Client: The target is an ASCH domain-containing protein from Chloroflexota, possibly just one domain of it: MELKAEVETFWQDYVDSLPPGQRKTDSYTAWYFGNNPRLANELGGLVTQGTKTATCSLLYEYEEEGESLPEAGQLSIITDYDGHPLCIIETVEVQLLPYNQVPAQFAWEEGEGDRSLEYWRQAHWNYFSPICTALGREASEDMPLVCERFRLVYRRPNK

The starting design is a minibinder of 82 residues: QTEEEEREEYERLIEFLLKKMEELVKAPNANPYFQYRLRVLRSQTGGRLDRMSLAELKKMYAKVERHLDRFEAFAKAEAEAQ

Structure prediction before any mutation:
């Protein structure tokens, strides 16, 4: 089965699991967390476990791509690094925050490591710095982040 | 030049630029953002260029060209820092 068809089948399975007449939208995006296999698979796993309910990204990436920011109500199929669907999330809140103003509660919701703010700051500084450099920017304590909270609405049934 | 000939030219140009980007990301310790971005661009173009209209191909070409310019600027800056 082609990966595109697998993702579309996963979406249809979700739609079929809904009560009749409760489909909100026919649109979704499919993507994975991070930019490498370890992050994508680890963070995708945390979402399916219910541990991770938030994520953030550099505003600079949206500016580079000319893309609109995420909005509450948007549905995403989260995949592993190889594109196999893991779950569906719904964006519930989007907030722009400087890196140095991300609160400990948000770091906890991101679910990484020991879930501390200290862990979150080190991990995200290390993650964002190469991206800033690639975009011709400098990483800074006030670099703007697009902070999203989401809820899990579907995951692959247990076999 | 026919529209179909122009479409085929854009398809070849897009593939040429993607190949250049692939060479740039082969360096050891290459910035992982560029490897990720190239992977995304390949997923957006793989097996799909022949289904795109001319207008869509022109937009994809501009997008790929912009990313290549960023890749090349980074590679040049790293070389000069050596």
């Amino acid at each position: 089965m082609e990966l595109k068809a697998e993702v579309e089948t996963f979406w249809q399975d979700y739609v079929d699991s809904l009560p009749p007449g409760q489909r909100k939208t026919d649109s979704y995006t499919a993507w994975y967390f991070g930019n490498n296999p370890r992050l994508a698979n680890e963070l995708g796993g945390l979402v399916t476990q219910g541990t991770k309910t938030a994520t953030c990204s550099l505003l600079y990436e949206y500016e580079e791509e000319g893309e609109s920011l995420p909005e509450a109500g948007q549905l995403s199929i989260i995949t592993d690094y190889d594109g196999h669907p893991l779950c569906i999330i719904e964006t519930v809140e989007v907030q722009l925050l400087p890196y140095n103003q991300v609160p400990a509660q948000f770091a906890w919701e991101e679910g990484e490591g020991d879930r501390s703010l200290e862990y979150w700051r080190q991990a995200h500084w290390n993650y964002f710095s190469p991206i800033c450099t690639a975009l011709g920017r400098e990483a800074s304590e006030d670099m703007p982040l697009v902070c999203e909270r989401f809820r899990l609405v579907y995951r692959r049934p247990n076999k | 030049q026919t529209e179909e000939e122009e479409r085929e030219e854009y398809e070849r140009l897009i593939e040429f630029l993607l190949k250049k980007m692939e060479e740039l990301v082969k360096a050891p310790n290459a910035n992982p953002y560029f490897q990720y971005r190239l992977r995304v661009l390949r997923s957006q173009t793989g097996g799909r260029l022949d289904r795109m209209s001319l207008a869509e191909l022109k937009k994809m070409y501009a997008k790929v060209e912009r990313h290549l310019d960023r890749f090349e600027a980074f590679a040049k800056a790293e070389a000069e820092a050596q």

Where does it sit?

Consultant: Mainly its second and third helices lie against the target. There they meet acidic Glu61, Glu64 and Glu65, a largely nonpolar helical stretch from Pro130 to Leu135, and loops bearing Tyr32, Asn35, Tyr81 and Asp82. All structures and binding effects here are computed and would need testing by experiment. Each step edits the best design so far, called the template.

Client: The first step is R70I. In helix 3, the binder's Arg70 forms a salt bridge with target Glu64, rests against Ala134 and Leu135, and hydrogen-bonds to the Leu135 backbone. What happens?

Consultant: Predicted affinity falls, and the variant cannot be placed reliably. Isoleucine is short and uncharged, so it probably cannot replace arginine's polar links. The starting design remains the template.

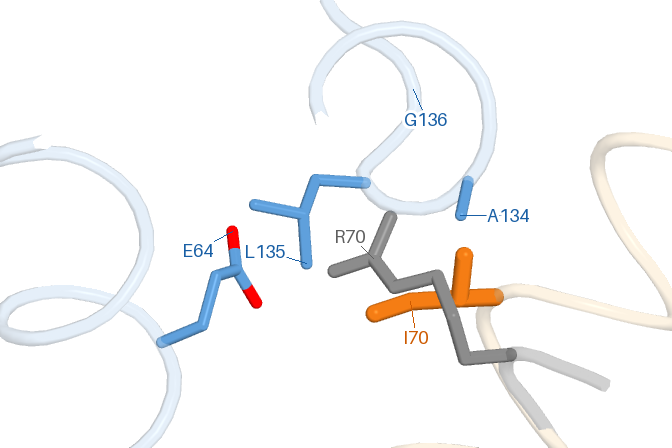
R70I, with the old side chain gray, the new one orange, and target Glu64, Ala134, Leu135 and Gly136 blue. Each close-up shows one of several predicted models, with close polar atoms joined by dashes; the discussion ignores those that don't recur across predictions.

Client: What about N31E/P32Q? The binder's loop residue Asn31 lies against target Pro130 and hydrogen-bonds to its backbone, while Pro32, opening helix 2, only grazes target Asn35.

Consultant: The pair is computed to be unfavorable and is dropped. Its position is uncertain. Glutamate cannot donate a hydrogen bond to a backbone carbonyl as asparagine can, which may matter, but this step does not separate the edits.

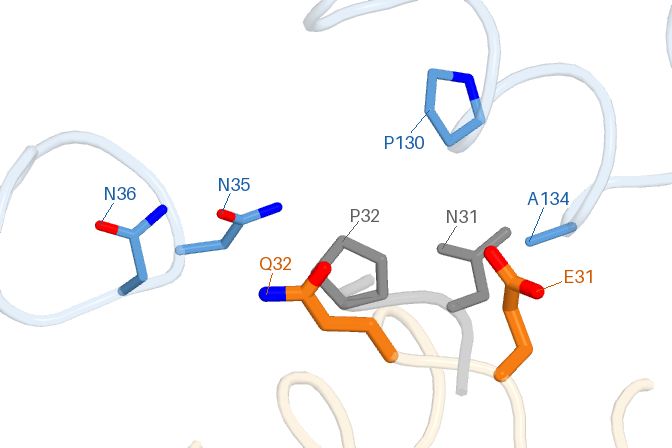
N31E/P32Q near target Asn35, Asn36, Pro130 and Ala134.

Client: Next is F34M/Y36F/R48K/R66Y. In binder helix 2, Phe34 contacts target Ala134, and Tyr36 contacts target Tyr32 and Asn35. The binder's loop residue Arg48 sits near the like-charged target Lys4, and its Arg66 brushes target Glu64 and Glu65.

Consultant: This set is inferior by the score, so the template stays. With no dependable model of the complex, I cannot single out a cause. Lysine would, however, leave the possible repulsion at position 48 in place.

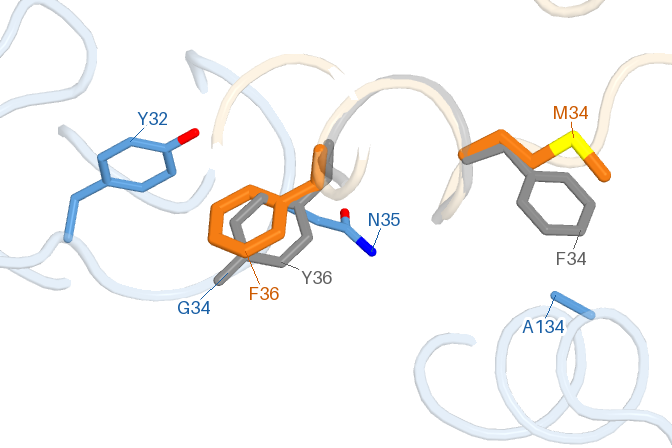
Y36F and F34M, overlaid on the earlier pose, with target Tyr32, Gly34, Asn35 and Ala134.

Client: And N31Y/Y33I/F34M/K63P? Besides the binder's Asn31 and Phe34, this changes Tyr33, which nestles against target Glu61, Ile131, Ala134 and Leu135, and Lys63, which hardly reaches target Glu65.

Consultant: It is expected to hurt and is not kept. No clear binding arrangement emerges. Losing the broad tyrosine ring could be costly, and proline could disrupt helix 3, but either is only a guess.

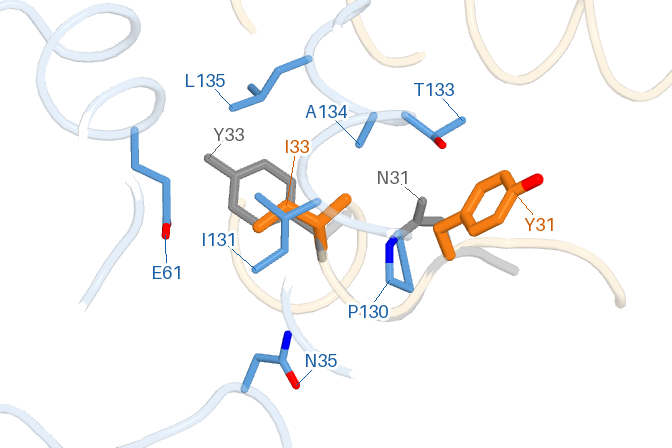
Y33I and N31Y, overlaid on the earlier pose, with target Asn35, Glu61, Pro130, Ile131, Ala134 and Leu135.

Client: How does R39H/R48Q/R51K/A77R fare? The binder's Arg39, in helix 2, pairs with target Asp82, leans on Tyr81 and hydrogen-bonds to its backbone. Arg48 is near target Lys4, while the binder's loop residue Arg51 and helix 3 residue Ala77 make no lasting contact.

Consultant: Predicted affinity rises sharply, and this becomes the template. His39 sits against target Tyr32 and Tyr81, hydrogen-bonding to Tyr32. Gln48 touches target Lys4 without the charge conflict, Arg77 hydrogen-bonds to the backbone of target Thr133 and Ala134, and Lys51 stays free. Binder Arg70 exchanges its bond to the target Leu135 backbone for one to the Glu64 backbone and adds a salt bridge with Glu65. Several of these could contribute, so no single edit gets the credit.

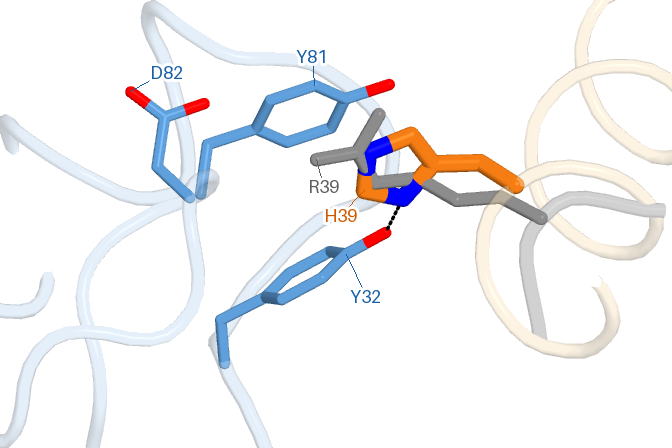
R39H among target Tyr32, Tyr81 and Asp82.

Client: Then comes Y33S/Y36N. The binder's Tyr33 covers the target patch around Ile131, and its Tyr36 lies on target Tyr32 and Asn35.

Consultant: The combination is predicted to be very harmful and is discarded. The binder no longer settles convincingly. Two large rings give way to small polar groups, so lost packing at either position could be responsible.

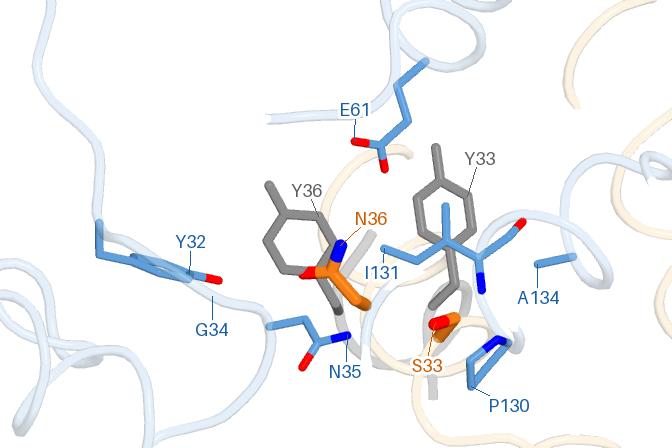
Y33S/Y36N with target Tyr32, Gly34, Asn35, Glu61, Pro130, Ile131 and Ala134.

Client: What of V40T/R70E? Binder Val40, in helix 2, skims target Tyr32, and Arg70 now bridges target Glu64 and Glu65.

Consultant: Predicted affinity drops steeply, leaving the template unchanged. The placement is unreliable, but a negative charge facing two glutamates is a likely problem. The threonine's share is unknown.

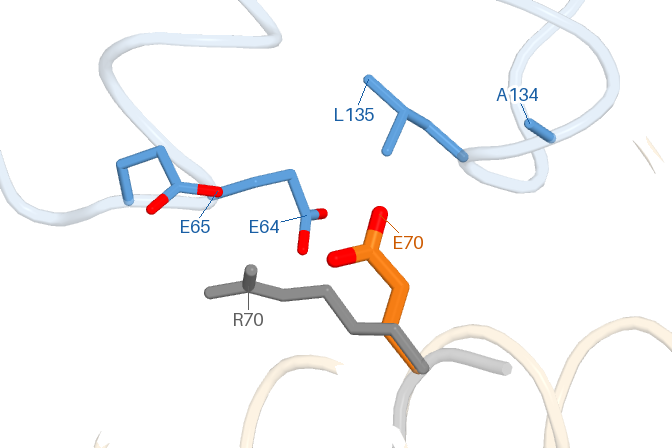
R70E, overlaid on the earlier pose, with target Glu64, Glu65, Ala134 and Leu135.

Client: Suppose Y36N comes alone, replacing the ring that lies on target Tyr32 and Asn35?

Consultant: That is computed to be favorable and joins the template. The binder's Asn36 keeps both contacts and adds a hydrogen bond to target Tyr32, so a small amide seems to suit this polar loop. Binder His39 shifts its hydrogen bond from target Tyr32 to the Tyr81 backbone, and Arg37 loses a salt bridge with target Glu65. The result also points to Y33S as the trouble in the earlier pair.

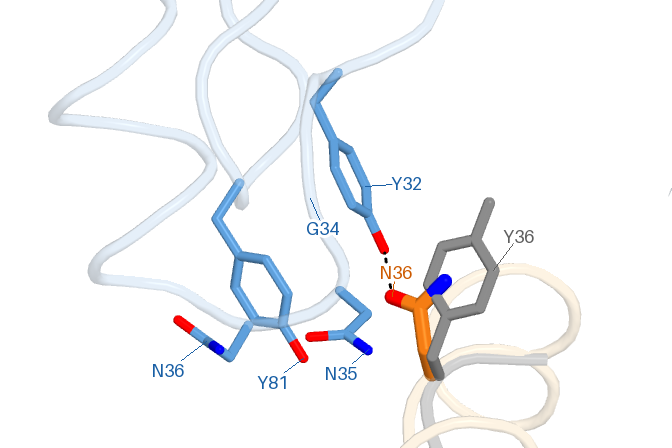
Y36N beside target Tyr32, Gly34, Asn35, Asn36 and Tyr81.

Client: Now N31L/N36F/R70D/E78Q. The binder's Asn31 bonds to target Pro130, Asn36 to target Tyr32, and Arg70 to target Glu64 and Glu65. Its Glu78, in helix 3, scarcely meets target Thr133.

Consultant: This is far inferior by the score and goes no further. There is no trustworthy structure to inspect. Stripping polar links across the site while setting an acid beside acids plausibly explains it.

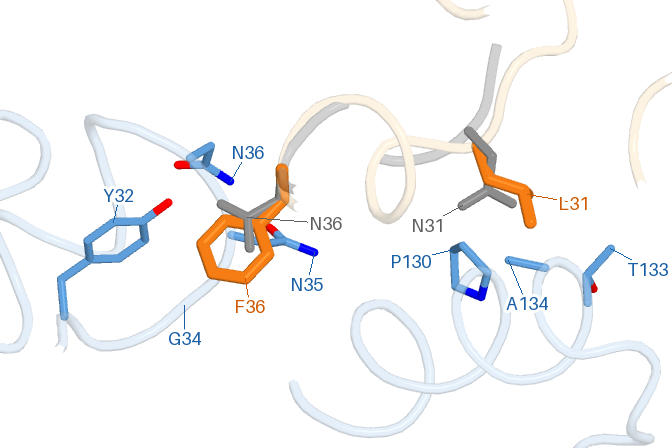
N36F and N31L, overlaid on the earlier pose, with target Tyr32, Gly34, Asn35, Asn36, Pro130, Thr133 and Ala134.

Client: What does N31E do by itself, given the asparagine's bond to the target Pro130 backbone?

Consultant: It is expected to hurt badly, so Asn31 stays. Glu31 only grazes target Pro130 and Ala134, and binder Pro32 also loses touch with Pro130. Binder Gln48 settles against target Lys4, but the missing hydrogen bond and packing apparently matter more.

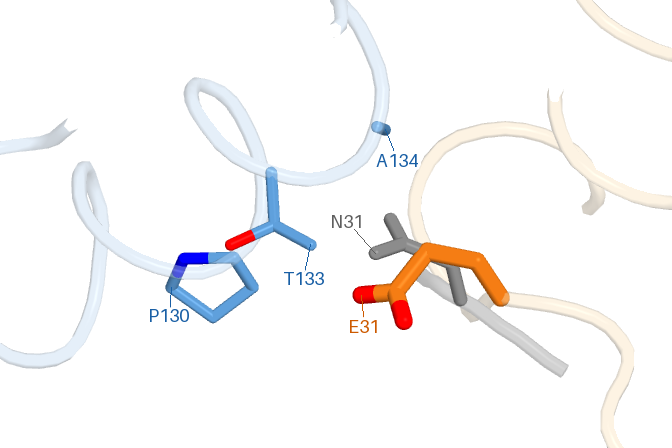
N31E near target Pro130, Thr133 and Ala134.

Client: And R70Y, replacing the arginine that pairs with target Glu64 and Glu65?

Consultant: Predicted affinity falls, and Arg70 is retained. Tyrosine still lies against target Glu64 and hydrogen-bonds to it, but the salt bridges are gone. Together with R70I, this suggests that the positive charge matters.

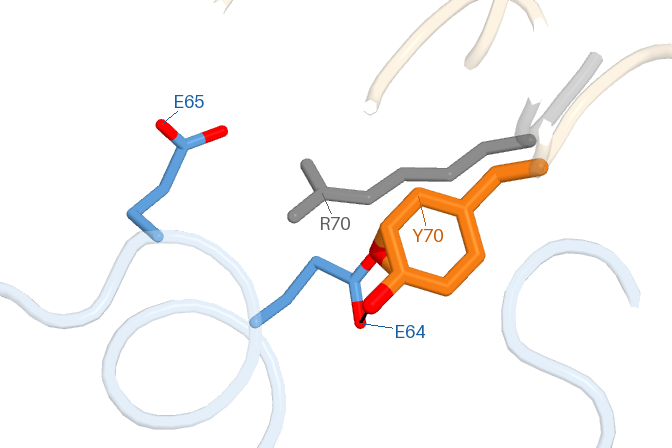
R70Y facing target Glu64 and Glu65.

Client: Next, H39Y/Q48I/R70Y/E78H. The binder's His39 fits against target Tyr32 and Tyr81 and hydrogen-bonds to the latter, and Arg70 holds the target's glutamates. Binder Gln48 has no consistent partner in this template, and Glu78 just brushes target Thr133.

Consultant: The set is computed to be strongly unfavorable and is rejected. Its binding position is unresolved. R70Y already carries a predicted cost, and a larger ring at 39 might add crowding.

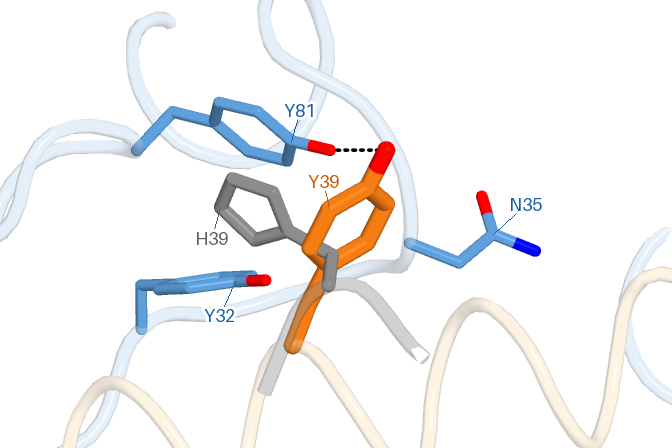
H39Y with target Tyr32, Asn35 and Tyr81.

Client: How about Q48V alone, at that loop position without a consistent partner?

Consultant: It is predicted to be harmless, though no improvement, so the template keeps Gln48. Valine finds no lasting contact either, which probably explains the indifference.

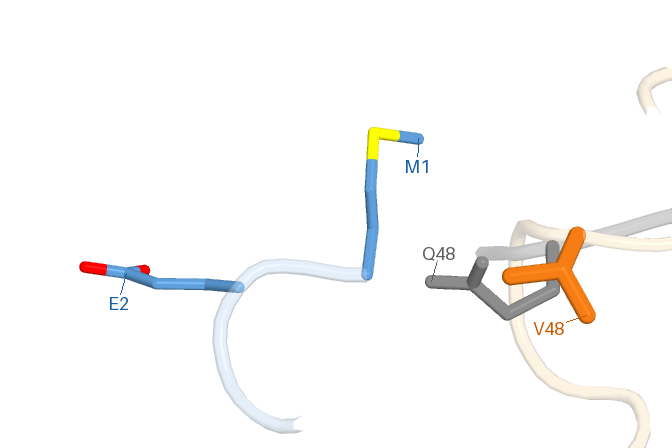
Q48V near target Met1 and Glu2.

Client: Then F34Y/H39Q/R70E/E78Q? The binder's Phe34 rests on target Ala134, His39 on target Tyr32 and Tyr81, and Arg70 on the acidic pair, with Glu78 at the edge of target Thr133.

Consultant: A large fall in predicted affinity rules it out. No credible placement is found. As in the other variants with an acid at 70, repulsion is a reasonable suspect, though the accompanying edits may contribute.

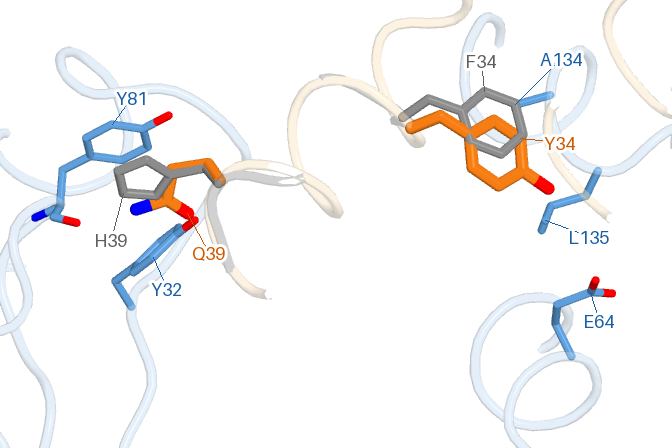
H39Q and F34Y, overlaid on the earlier pose, with target Tyr32, Glu64, Tyr81, Ala134 and Leu135.

Client: What about L41F/S43L? Both positions are in binder helix 2, and neither residue holds a steady contact with the target.

Consultant: The pair is superior by the score, and both edits enter the template. Leu43 now reaches target Asp82, perhaps extending the buried surface, while Phe41 still has no regular target partner. The phenylalanine could act within the binder, so I cannot credit leucine alone.

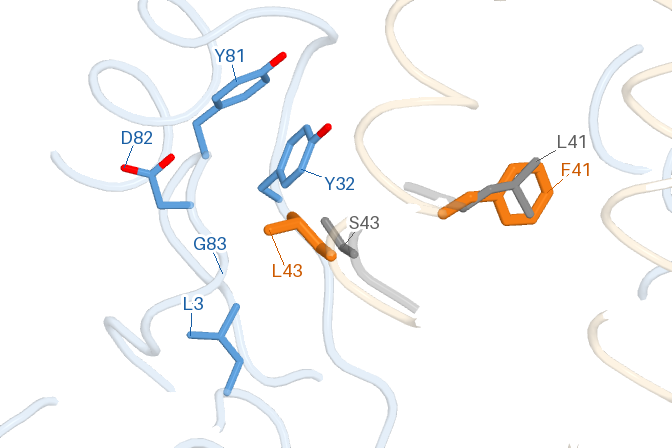
S43L and L41F with target Leu3, Tyr32, Tyr81, Asp82 and Gly83.

Client: Next is H39L/L43H/Q48Y/F74L. The binder's His39 engages target Tyr32 and Tyr81, Leu43 touches target Asp82, and Gln48 skims target Leu3 and Lys4. In helix 3, Phe74 covers target Thr133 and Ala134.

Consultant: This is predicted to be very harmful, and the template stands. Leu39 keeps only the packing against target Tyr81. His43, Tyr48 and Leu74 make just glancing contact with the target. Despite some new contacts elsewhere, binder Val40 leaves target Tyr32, and the salt bridges from binder Lys51 to target Glu2 and binder Arg66 to target Glu65 disappear. The interface seems to loosen in several places.

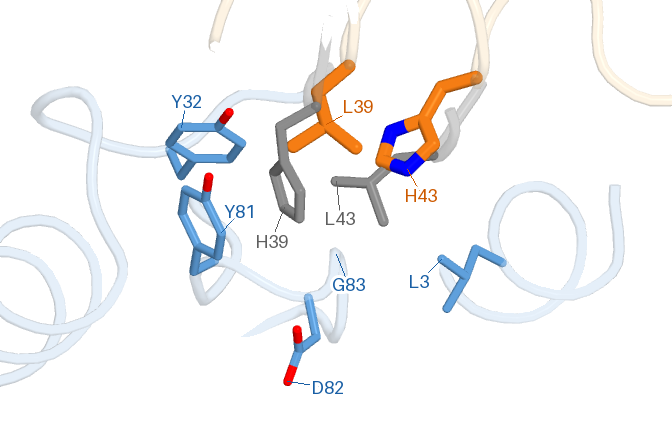
H39L and L43H with target Leu3, Tyr32, Tyr81, Asp82 and Gly83.

Client: And P32Q by itself? The binder's proline now rests on target Pro130.

Consultant: Predicted affinity is essentially unchanged, so Pro32 remains. Gln32 instead lies against target Asn35 and hydrogen-bonds to its backbone, apparently an even trade. That suggests N31E is the costly half of the earlier pairing.

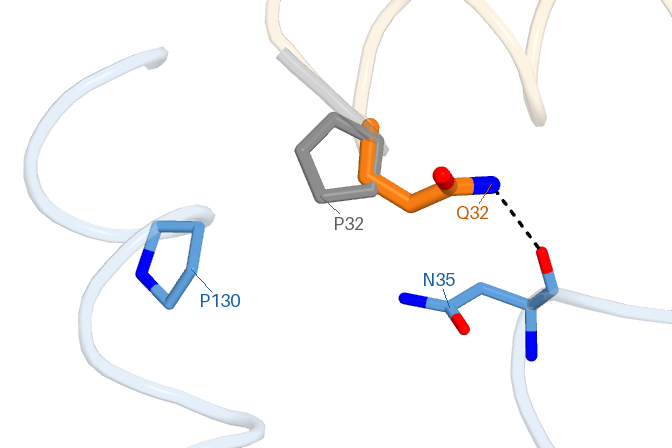
P32Q with target Asn35 and Pro130.

Client: What does N31E do in this template, where Asn31 still bonds to the target Pro130 backbone?

Consultant: It is computed to be unfavorable again and is left out. Glu31 packs against target Ala134 but lacks the bond to Pro130. Binder Pro32 loses Pro130 too, and Arg77 loses its bond to the target Ala134 backbone. New bonds from binder Arg66 to the backbone of target Glu64 and Glu65 do not appear to compensate.

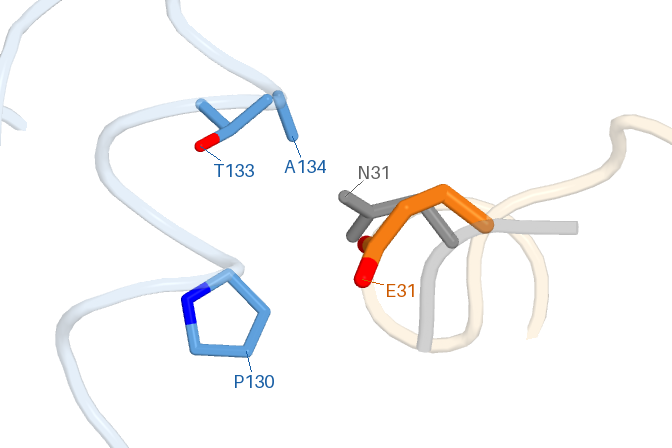
N31E alongside target Pro130, Thr133 and Ala134.

Client: Which design is best overall?

Consultant: The one carrying Y36N/R39H/L41F/S43L/R48Q/R51K/A77R. It is far superior to the start by the score, and its interface is predicted with confidence.

Its sequence is: QTEEEEREEYERLIEFLLKKMEELVKAPNANPYFQNRLHVFRLQTGGQLDKMSLAELKKMYAKVERHLDRFEAFAKREAEAQ

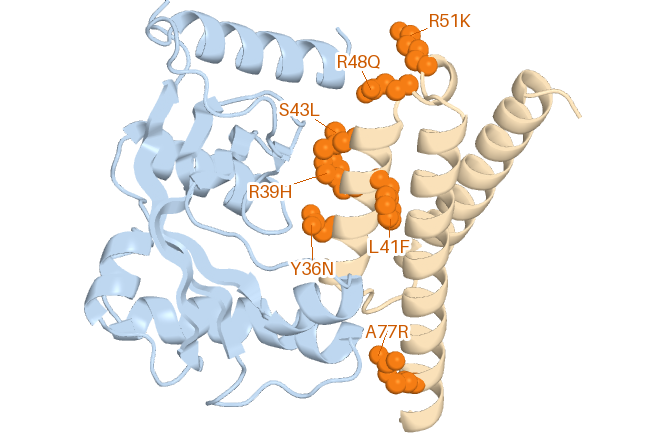
The whole final complex, with the target pale blue, the binder pale orange, and side chains that differ from the start as orange spheres.

Client: So what does this target want from a binder?

Consultant: The predictions favor a positive side chain at binder position 70, facing target Glu64 and Glu65, with Arg66 and His67 alongside. At target Pro130 they favor a hydrogen-bond donor, binder Asn31. Along target Ile131 to Leu135 they favor aromatic cover, most clearly from binder Tyr33. Binder Phe34, Phe74 and the backbone-bonding Arg77 also meet that helix, though none is tested alone.

By target Tyr32, a small amide at binder position 36 is preferred to tyrosine. Binder His39 and Leu43 extend the contact to target Tyr81 and Asp82, but their support comes from combined edits. Binder positions 32 and 48 look more tolerant. The predictions argue against glutamate at 31, a small polar residue at 33, and a neutral or acidic replacement for Arg70.